# Sequence variants of a helical minibinder against an Mrr-like domain protein

A tryptophan sits on a helix beside a histidine, a lysine and a phenylalanine, giving this binding site a mixed aromatic and polar character. The target is a restriction system Mrr-like N-terminal domain-containing protein from Pseudomonadota, and the binder is a three-helix design of 72 residues. All structures and outcomes here are computed rather than measured, and real binding may differ.

Target sequence: MAIPDYQTLMLPVLRLAATGEQRVADAAKRIADDLGLSPDEREEMLPSGRQRLLHNRIHWAKFYMSKAGLVTSPKRARFIATDAGRALLASNPARIGVNELKDYVDFREFYSGQKSADDDAAPAAIPPSAETGTPEEQIEAAYQAVQSAPPRGTAGTHHPK

Starting binder sequence: SKKIRKLLKKMFRLLYLFYEMMIEDYEGPEELLDKFKKLYDKFKKSAKGNEEEFVKSFKELYDIMQEMYDSQ

Backbone model:
Amino acid sequence: MAIPDYQTLMLPVLRLAATGEQRVADAAKRIADDLGLSPDEREEMLPSGRQRLLHNRIHWAKFYMSKAGLVTSPKRARFIATDAGRALLASNPARIGVNELKDYVDFREFYSGQKSADDDAAPAAIPPSAETGTPEEQIEAAYQAVQSAPPRGTAGTHHPK
Amino acid sequence: SKKIRKLLKKMFRLLYLFYEMMIEDYEGPEELLDKFKKLYDKFKKSAKGNEEEFVKSFKELYDIMQEMYDSQ
Repeated sequence: MAIPDYQTLMLPVLRLAATGEQRVADAAKRIADDLGLSPDEREEMLPSGRQRLLHNRIHWAKFYMSKAGLVTSPKRARFIATDAGRALLASNPARIGVNELKDYVDFREFYSGQKSADDDAAPAAIPPSAETGTPEEQIEAAYQAVQSAPPRGTAGTHHPK
Repeated sequence: SKKIRKLLKKMFRLLYLFYEMMIEDYEGPEELLDKFKKLYDKFKKSAKGNEEEFVKSFKELYDIMQEMYDSQ
């Protein structure tokens, strides 16, 4: 079984946050147990070899939901559901992902919308994407591209060649 | 060059998101977080420079990111 993408992880992460204050590392263990992940899957790393893929995706799922106001962070790497997060769960959603987060004005203002989240007020600003990879997974890919062929390669999120 | 501008905008957006996430989640030494903030500011300024300045500042930022993970 593959580790779910960060958007798929939003719902189980929010469910845990609704039960009380969570630490990301504890949420990762609980979700790994619930999904029946193998030891190899639990130890899968980003290319840098310094962060577990599951932990990375949970950090980003939590972060995006915090920008939508669904969770709050009482201290670093801790989180708990807000009233808005509990209300969303009470609606019994089939899925929470970036498209669902766009219903929240705070989320839209964080990324695009009225305020523009990039340095320019471009209407086609990069959204928080329906792509499966976290921003950090995309940064890793860009670093690999820069290391191999900086003047001829790409500096984006895509894999070189 | 339109494709290159899109890629650069995407990279600045990704690193902005990473910066915000680390401010919220980083549990390591404050001195590394302070260095990260300074290198992030340098990376933002690379938007006014050439590709070489971008690549250099990105590599420096990426290196502090790894040091921060090693310290947690």

Initially, binder helix 1 lies across the target's Trp60, Phe63 and Ile139, while helix 3 meets the target's Tyr143, Glu140 and Arg50. Each variant is compared with the parent sequence, the best design up to that point. Edited residues always belong to the binder, and their contact partners to the target.

## Arg13→Phe + Glu24→Phe + Asp25→Trp

In helix 1, Arg13 hydrogen-bonds to the backbone of target Phe110. Glu24 and Asp25 both form salt bridges with target Lys62, amid hydrogen bonds to His59, Ser66, Ser73 and Ala77. Predicted binding is improved, and this variant becomes the parent sequence.

Phe13 rests against target Tyr111 and Pro123, Phe24 against Phe63, and Trp25 against Lys62, Phe63, Ser73 and Arg76. Added nonpolar contact may outweigh the lost salt bridges, though no single edit can be credited.

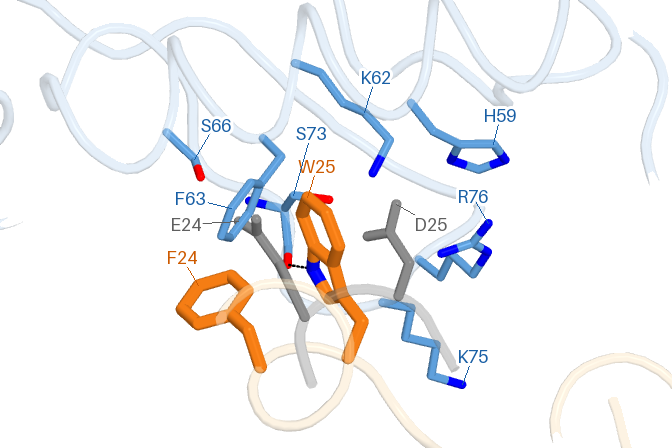
Asp25→Trp and Glu24→Phe near target His59, Lys62 and Phe63, with old side chains gray, new ones orange and target residues blue. In every panel, a dashed line is a polar contact in that particular model; some don't hold up in repeat predictions, and the text doesn't count them.

## Phe13→Trp + Tyr16→Thr

Phe13 contacts target Tyr111 and Pro123, while Tyr16, one turn along, touches Gly113 and Gln114 and bonds to the Phe110 backbone. Predicted affinity falls sharply. The binder shifts, with Trp13 against target Gln114 and Thr16 lacking a stable partner. Threonine is probably too short to replace tyrosine, and the bulkier indole may also disturb the fit.

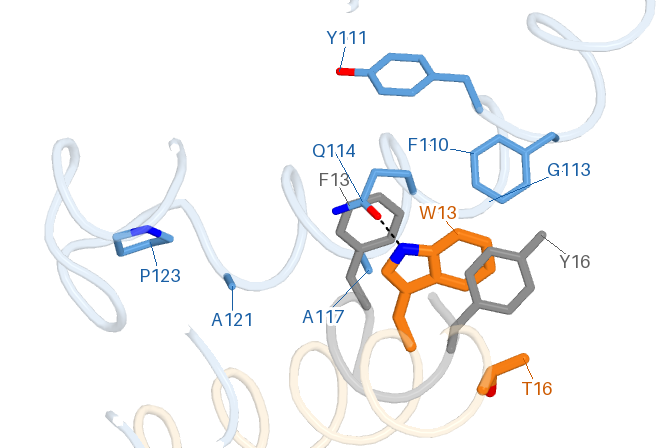
Phe13→Trp and Tyr16→Thr beside target Phe110, Tyr111 and Gln114.

## Lys10→Leu + Phe24→Tyr

Lys10 in helix 1 forms a salt bridge with target Glu131, and Phe24 leans on Phe63. With these edits, predicted binding is reduced. Leu10 meets target Ile126 and Tyr24 retains Phe63, but the binder moves and its Leu15 leaves target Ile139. Either the lost charge pair or the displacement could be responsible.

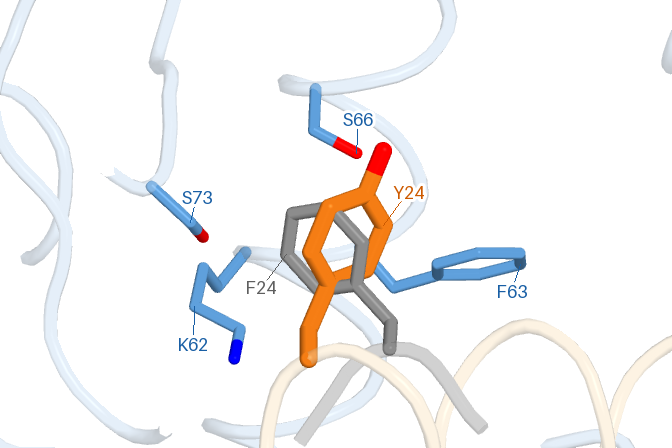
Phe24→Tyr near target Lys62, Phe63 and Ser66, with the old binder superposed on the new pose.

## Ile23→Lys + Phe24→Gln

Near the end of helix 1, Ile23 has no consistent partner and Phe24 touches only target Phe63. Predicted affinity rises, and both edits are carried forward.

In a shifted pose, Gln24 keeps the Phe63 contact, hydrogen-bonds to target Lys62 and Ser66, and pairs its backbone with that of Ala77. The Lys23 backbone bonds to target Arg76. An amide plausibly suits this polar rim better than a phenyl ring, although the two edits are not separated.

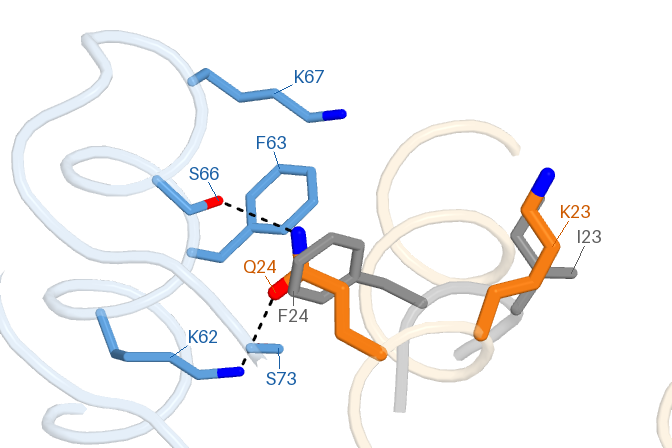
Phe24→Gln and Ile23→Lys near target Lys62, Phe63 and Ser66, with the old binder superposed on the new pose.

## Leu17→Tyr + Gln24→Arg

Leu17, midway along helix 1, nestles among target Trp60, Phe63, Tyr64, Phe110 and Pro135, while Gln24 bonds to Lys62 and Ser66. Predicted binding is essentially unchanged, so the parent sequence stays. As the binder repositions, Tyr17 bonds to the backbone of target Tyr111, and Arg24 only grazes Ser66 and Ser73. Gains at one position may offset losses at the other.

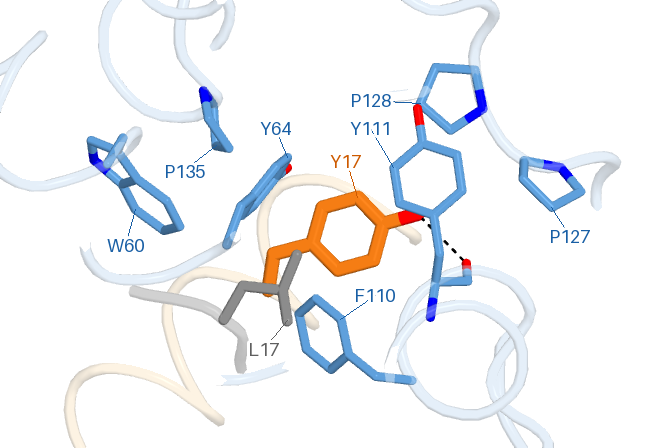
Leu17→Tyr among target Trp60, Phe110, Tyr111 and Pro135.

## Phe58→Asp + Tyr69→Phe

In helix 3, Phe58 covers target Ile139, Ala142, Tyr143 and Val146, and Tyr69 hydrogen-bonds to Gln51 and Glu136. Predicted affinity falls. Asp58 makes no lasting contact, and Phe69 touches target Arg50 and Gln51 without those bonds. A carboxylate seems poorly suited to the hydrophobic patch, though the missing hydroxyl may contribute.

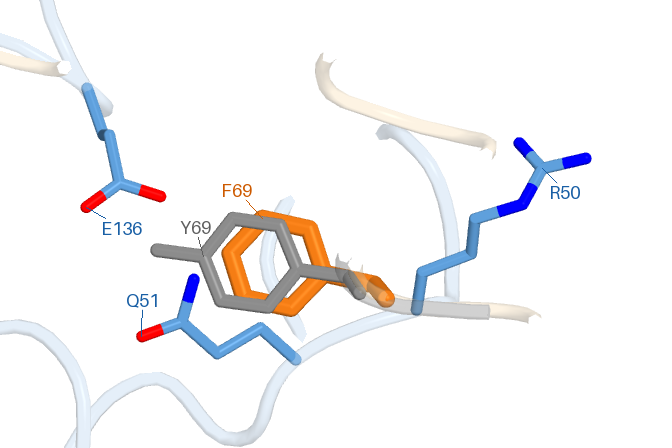
Tyr69→Phe beside target Arg50, Gln51 and Glu136.

## Phe13→Glu + Leu15→Arg

Phe13 now lies against target Gln114 and Ala125, and Leu15 against Ile139. Predicted binding is greatly reduced. Glu13 has no regular partner, Arg15 merely brushes target Ala122, and the displaced binder loses the bond from its Gln24 to target Lys62. Replacing a leucine on the hydrophobic face with a charged residue is a plausible cause, but is not tested alone.

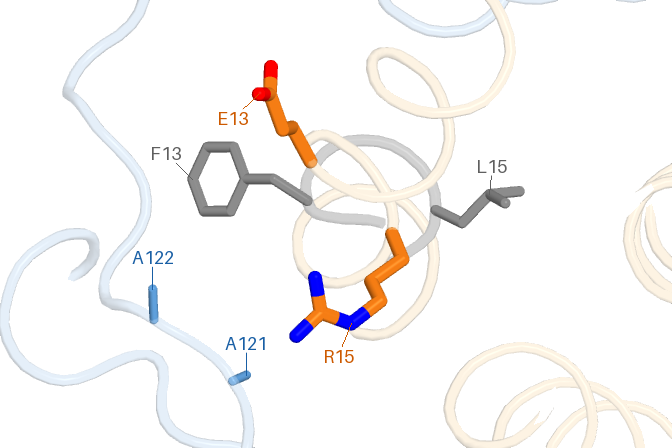
Phe13→Glu and Leu15→Arg near target Ala121 and Ala122, with the old binder superposed on the new pose.

## Phe12→Arg + Trp25→Asp

Phe12 in helix 1 makes no persistent contact, while Trp25 bonds to target His59 and touches Ala77. Predicted affinity rises, making this variant the parent sequence.

The restored Asp25 keeps a hydrogen bond to His59 and regains the salt bridge with target Lys62. Arg12 lightly touches the target loop from Asp120 to Ala122. Better charge complementarity may explain the gain, which also suggests that Trp25 was not essential to the earlier improvement.

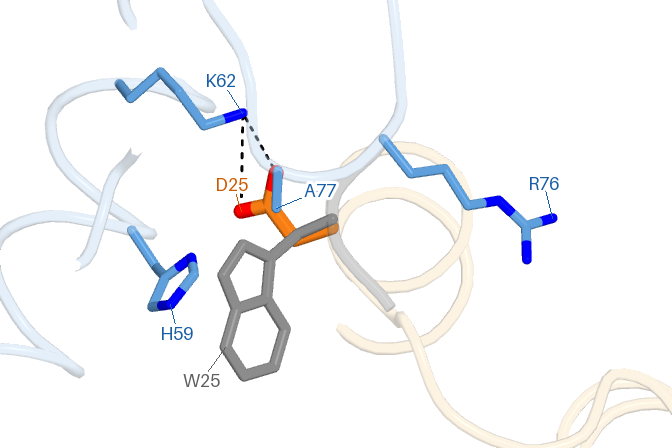
Trp25→Asp beside target His59, Lys62, Arg76 and Ala77.

## Met21→Leu + Gln24→Glu

Met21 in helix 1 sits on target Trp60 and Phe63, and Gln24 bonds to Lys62 and Ser66. The edits leave predicted binding about the same and are not kept. Leu21 preserves both aromatic contacts and adds target His59, while Glu24 forms salt bridges with Lys62 and Lys67. Such surface charge pairs may gain little over neutral hydrogen bonds once the cost of shedding water is paid.

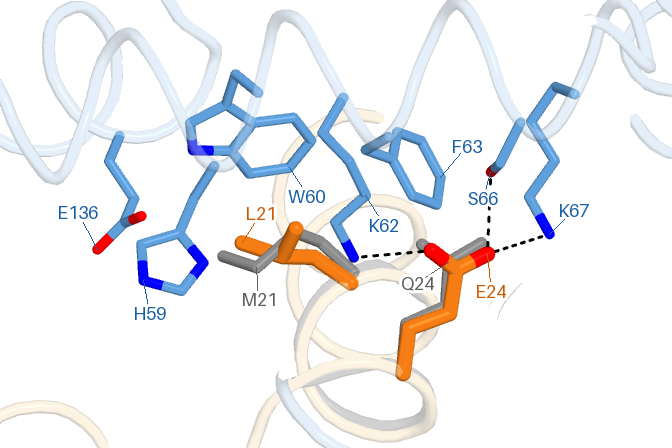
Gln24→Glu and Met21→Leu near target Trp60, Lys62, Phe63 and Lys67.

## Gln24→Tyr + Tyr62→Met

Gln24 engages target Lys62, Phe63 and Ser66, while Tyr62 in helix 3 bonds to Glu140 and lies against Tyr143. Predicted affinity holds roughly level, and the parent sequence stands. Tyr24 retains only the backbone bond to target Ala77. Met62 contacts target Ile139 and Tyr143 and bonds through its backbone to Arg50, perhaps compensating for the lost interactions.

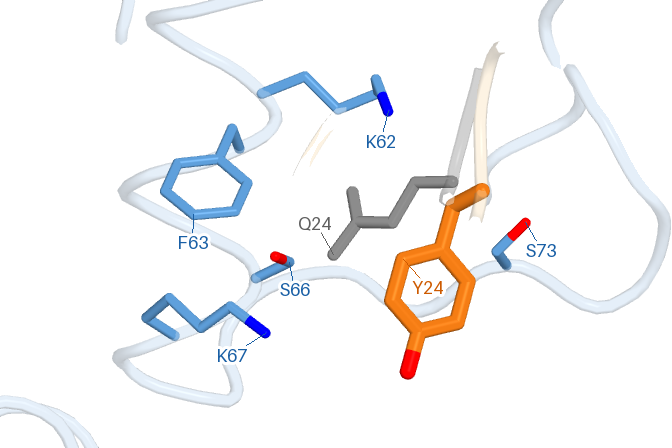
Gln24→Tyr near target Lys62, Phe63 and Ser66.

## Tyr26→Ile + Gln66→Asn

Tyr26, in the loop after helix 1, bonds through its backbone to target Arg76. Gln66 in helix 3 bonds to target Ser48 and touches Arg50. Predicted binding is reduced. Ile26 only skims target His59, Asn66 bonds to Arg50 instead of Ser48, and binder Gln24 loses its bond to Lys62. A branched residue may distort the loop, or the shorter amide may lack reach.

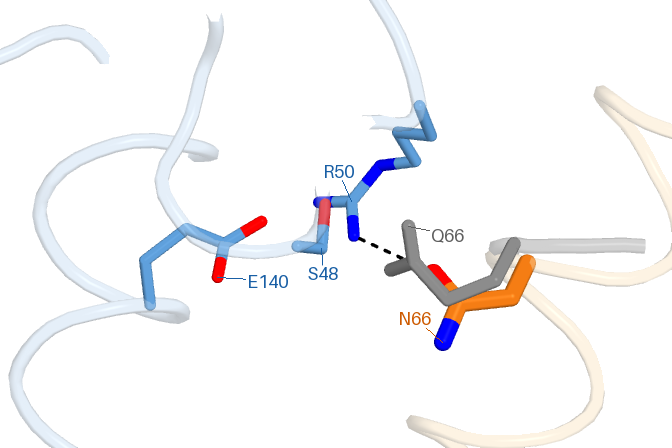
Gln66→Asn beside target Ser48, Arg50 and Glu140.

## Phe13→Asp + Phe18→Val

In helix 1, Phe13 contacts target Tyr111, Gln114 and Ala124, and Phe18 contacts Trp60 and Glu136. Predicted binding is nearly unchanged, and neither edit is retained. Asp13 has no stable partner, while Val18 still reaches Trp60. The contacts do not explain why losing both rings costs so little, but neither appears indispensable.

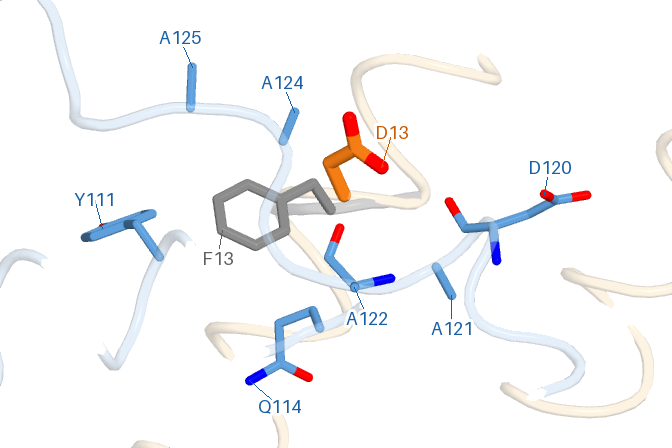
Phe13→Asp near target Tyr111, Gln114 and Ala124.

## Leu17→Phe + Glu20→Arg

Leu17 touches target Trp60, Phe63, Phe110 and Pro135, and Glu20, a turn later, touches Phe63. Little changes in predicted affinity, so the parent sequence remains. Phe17 meets target Trp60, Phe110 and Tyr111, while Arg20 reaches Phe110 but approaches the like-charged Lys67. The aromatic cluster apparently accommodates a ring as well as leucine.

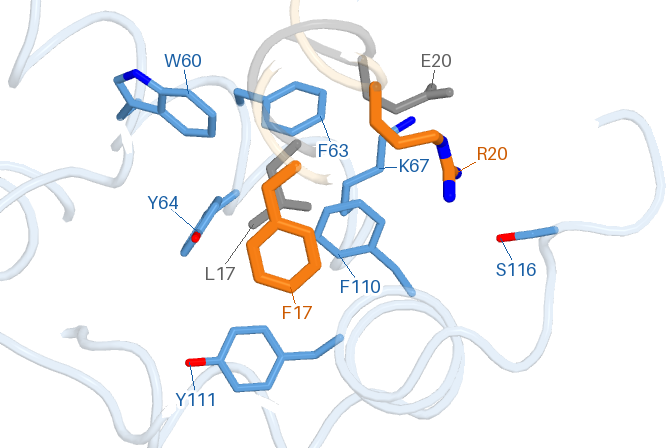
Leu17→Phe and Glu20→Arg among target Trp60, Lys67, Phe110 and Tyr111.

## Phe13→Arg + Tyr26→Gly + Tyr62→Leu

Phe13 rests on target Tyr111, Gln114 and Ala124, Tyr26 bonds to Arg76, and Tyr62 engages Glu140 and Tyr143. Predicted affinity falls. In an altered pose, Arg13 keeps only Gln114 and Leu62 only Tyr143, although Gly26 preserves the backbone bond. Since other replacements at positions 13 and 62 are tolerated, accumulated losses or a more flexible loop may be the cause.

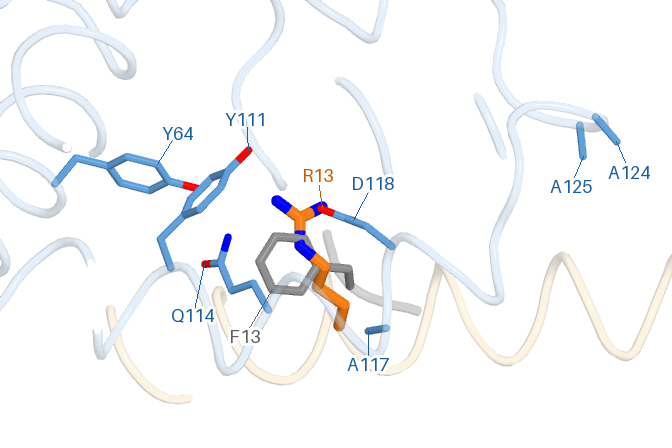
Phe13→Arg near target Tyr111, Gln114 and Ala124.

## Phe13→Thr + Phe58→Leu

Phe13 adjoins target Tyr111, Gln114 and Ala124, and Phe58 spans the patch from Ile139 to Val146. This pair reduces predicted binding. Thr13 touches only Ala124, and Leu58 holds Tyr143 and Val146 but loses Ile139 and Ala142. Incomplete coverage of the patch is a likely reason, suggesting that hydrophobicity alone is insufficient there.

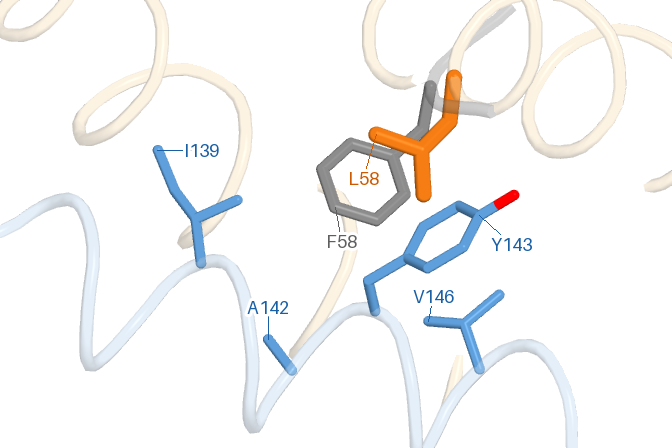
Phe58→Leu against target Ile139, Ala142, Tyr143 and Val146.

## Ile4→Tyr + Phe58→Arg

Ile4, early in helix 1, touches target Val146 at the edge of the patch covered by Phe58. Predicted binding is reduced. Tyr4 finds no consistent partner, Arg58 retains only Val146, and binder Leu7 and Met11 both lose target Ala142. The edits seem to loosen a hydrophobic cluster shared by two binder helices.

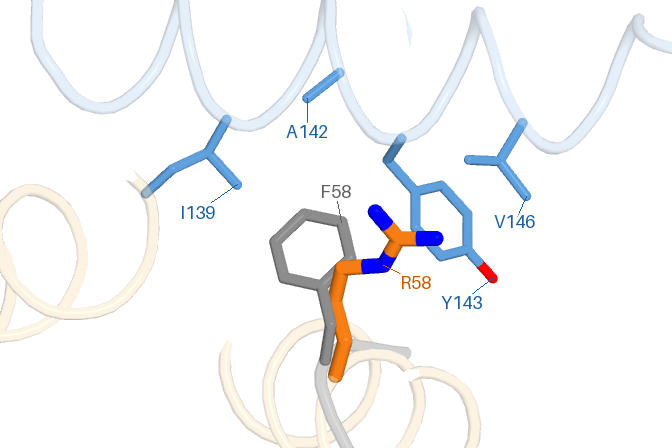
Phe58→Arg near target Ile139, Ala142, Tyr143 and Val146.

## Asp25→Thr + Lys44→Asn + Phe58→Trp

Asp25 pairs with target His59 and Lys62, Lys44 in helix 2 grazes Asp118, and Phe58 covers the Ile139 patch. Predicted affinity falls with these edits. Thr25 touches His59 without the hydrogen bond or the Lys62 salt bridge, Asn44 is disengaged, and Trp58 misses Ile139. Both the lost acid and the different ring shape could matter.

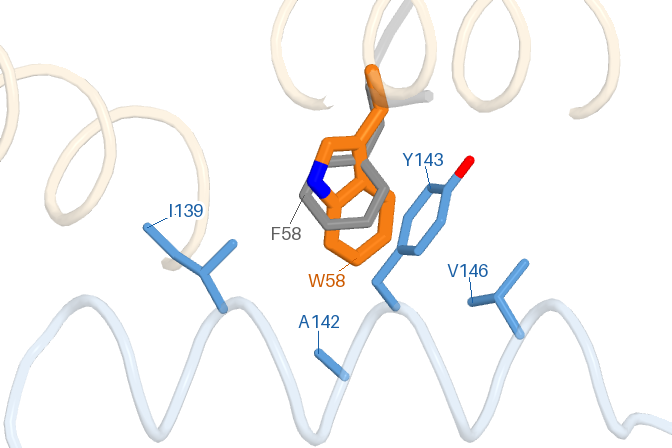
Phe58→Trp near target Ile139, Ala142, Tyr143 and Val146.

## Lys44→Tyr + Tyr69→Glu

Lys44 has marginal contact with target Asp118, while Tyr69 bonds to Gln51 and Glu136. Predicted binding is effectively unchanged, and the edits are set aside. Tyr44 bonds to target Ser116, and Glu69 lies against Arg50 and Gln51. The Tyr69 hydrogen bonds are either dispensable or balanced by these new contacts.

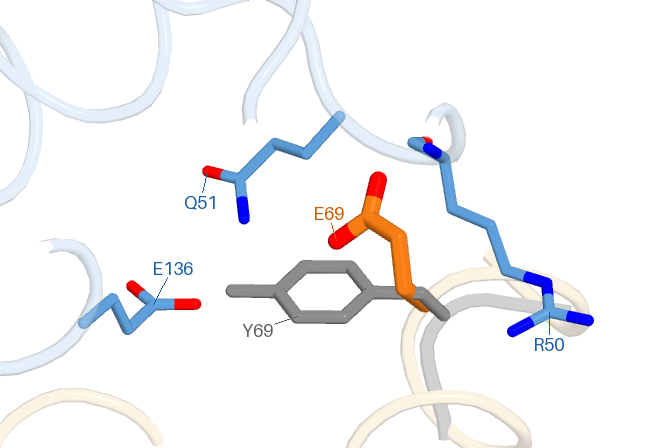
Tyr69→Glu beside target Arg50, Gln51 and Glu136.

## Ser1→Asn + Asp63→His

The N-terminal Ser1 just reaches target Arg152, and Asp63 in helix 3 brushes Tyr143. Predicted affinity stays about level, leaving the parent sequence in place. Asn1 hydrogen-bonds to Arg152 and His63 rests on Tyr143, but these peripheral contacts probably add little.

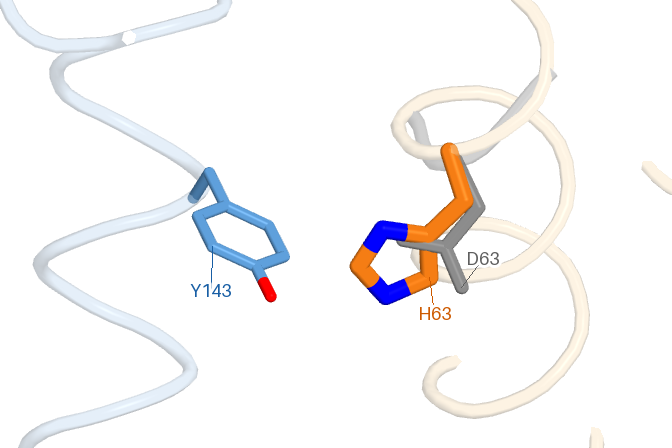
Asp63→His beside target Tyr143.

## Phe12→Arg + Arg13→Phe + Ile23→Lys + Glu24→Gln

The best design overall comes from the Phe12→Arg + Trp25→Asp variant and carries these four net edits. Its predicted binding is greatly improved over the start, and its interface is modelled with confidence.

Final binder sequence: SKKIRKLLKKMRFLLYLFYEMMKQDYEGPEELLDKFKKLYDKFKKSAKGNEEEFVKSFKELYDIMQEMYDSQ

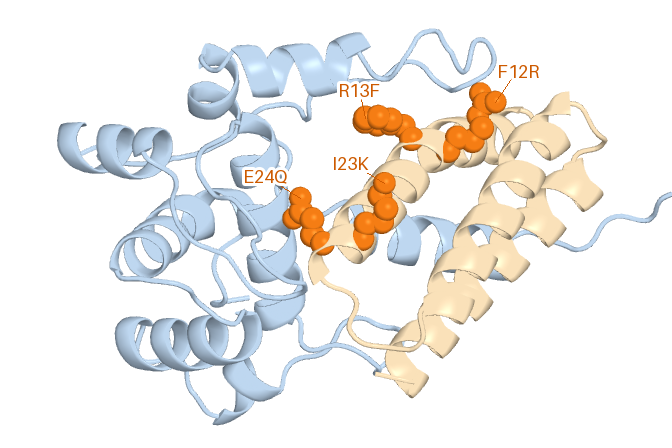
The final complex, with the target pale blue, the binder pale orange and side chains that differ from the start as orange spheres.

The predictions favor a hydrophobic binder face with polar ends. Binder Leu17 and Met21 cover target Trp60 and Phe63, with aromatic rings tolerated at 17 and leucine at 21. Binder Met11, Leu14, Leu15 and Phe58 gather around target Ile139. Phenylalanine appears preferred at 58: variants with aspartate, leucine, arginine or tryptophan all have lower predicted affinity, although each includes other edits.

At the end of helix 1, the favored arrangement has binder Asp25 facing target His59 and Lys62, with glutamine or glutamate at 24 able to bond to Lys62 and Ser66. Binder positions 13, 18, 24, 62 and 69 accept alternatives in some combinations. The predictions argue against charge at binder positions 15 and 58, shortening Tyr16, and replacing the loop's Tyr26 with isoleucine or glycine, each inferred from combined edits.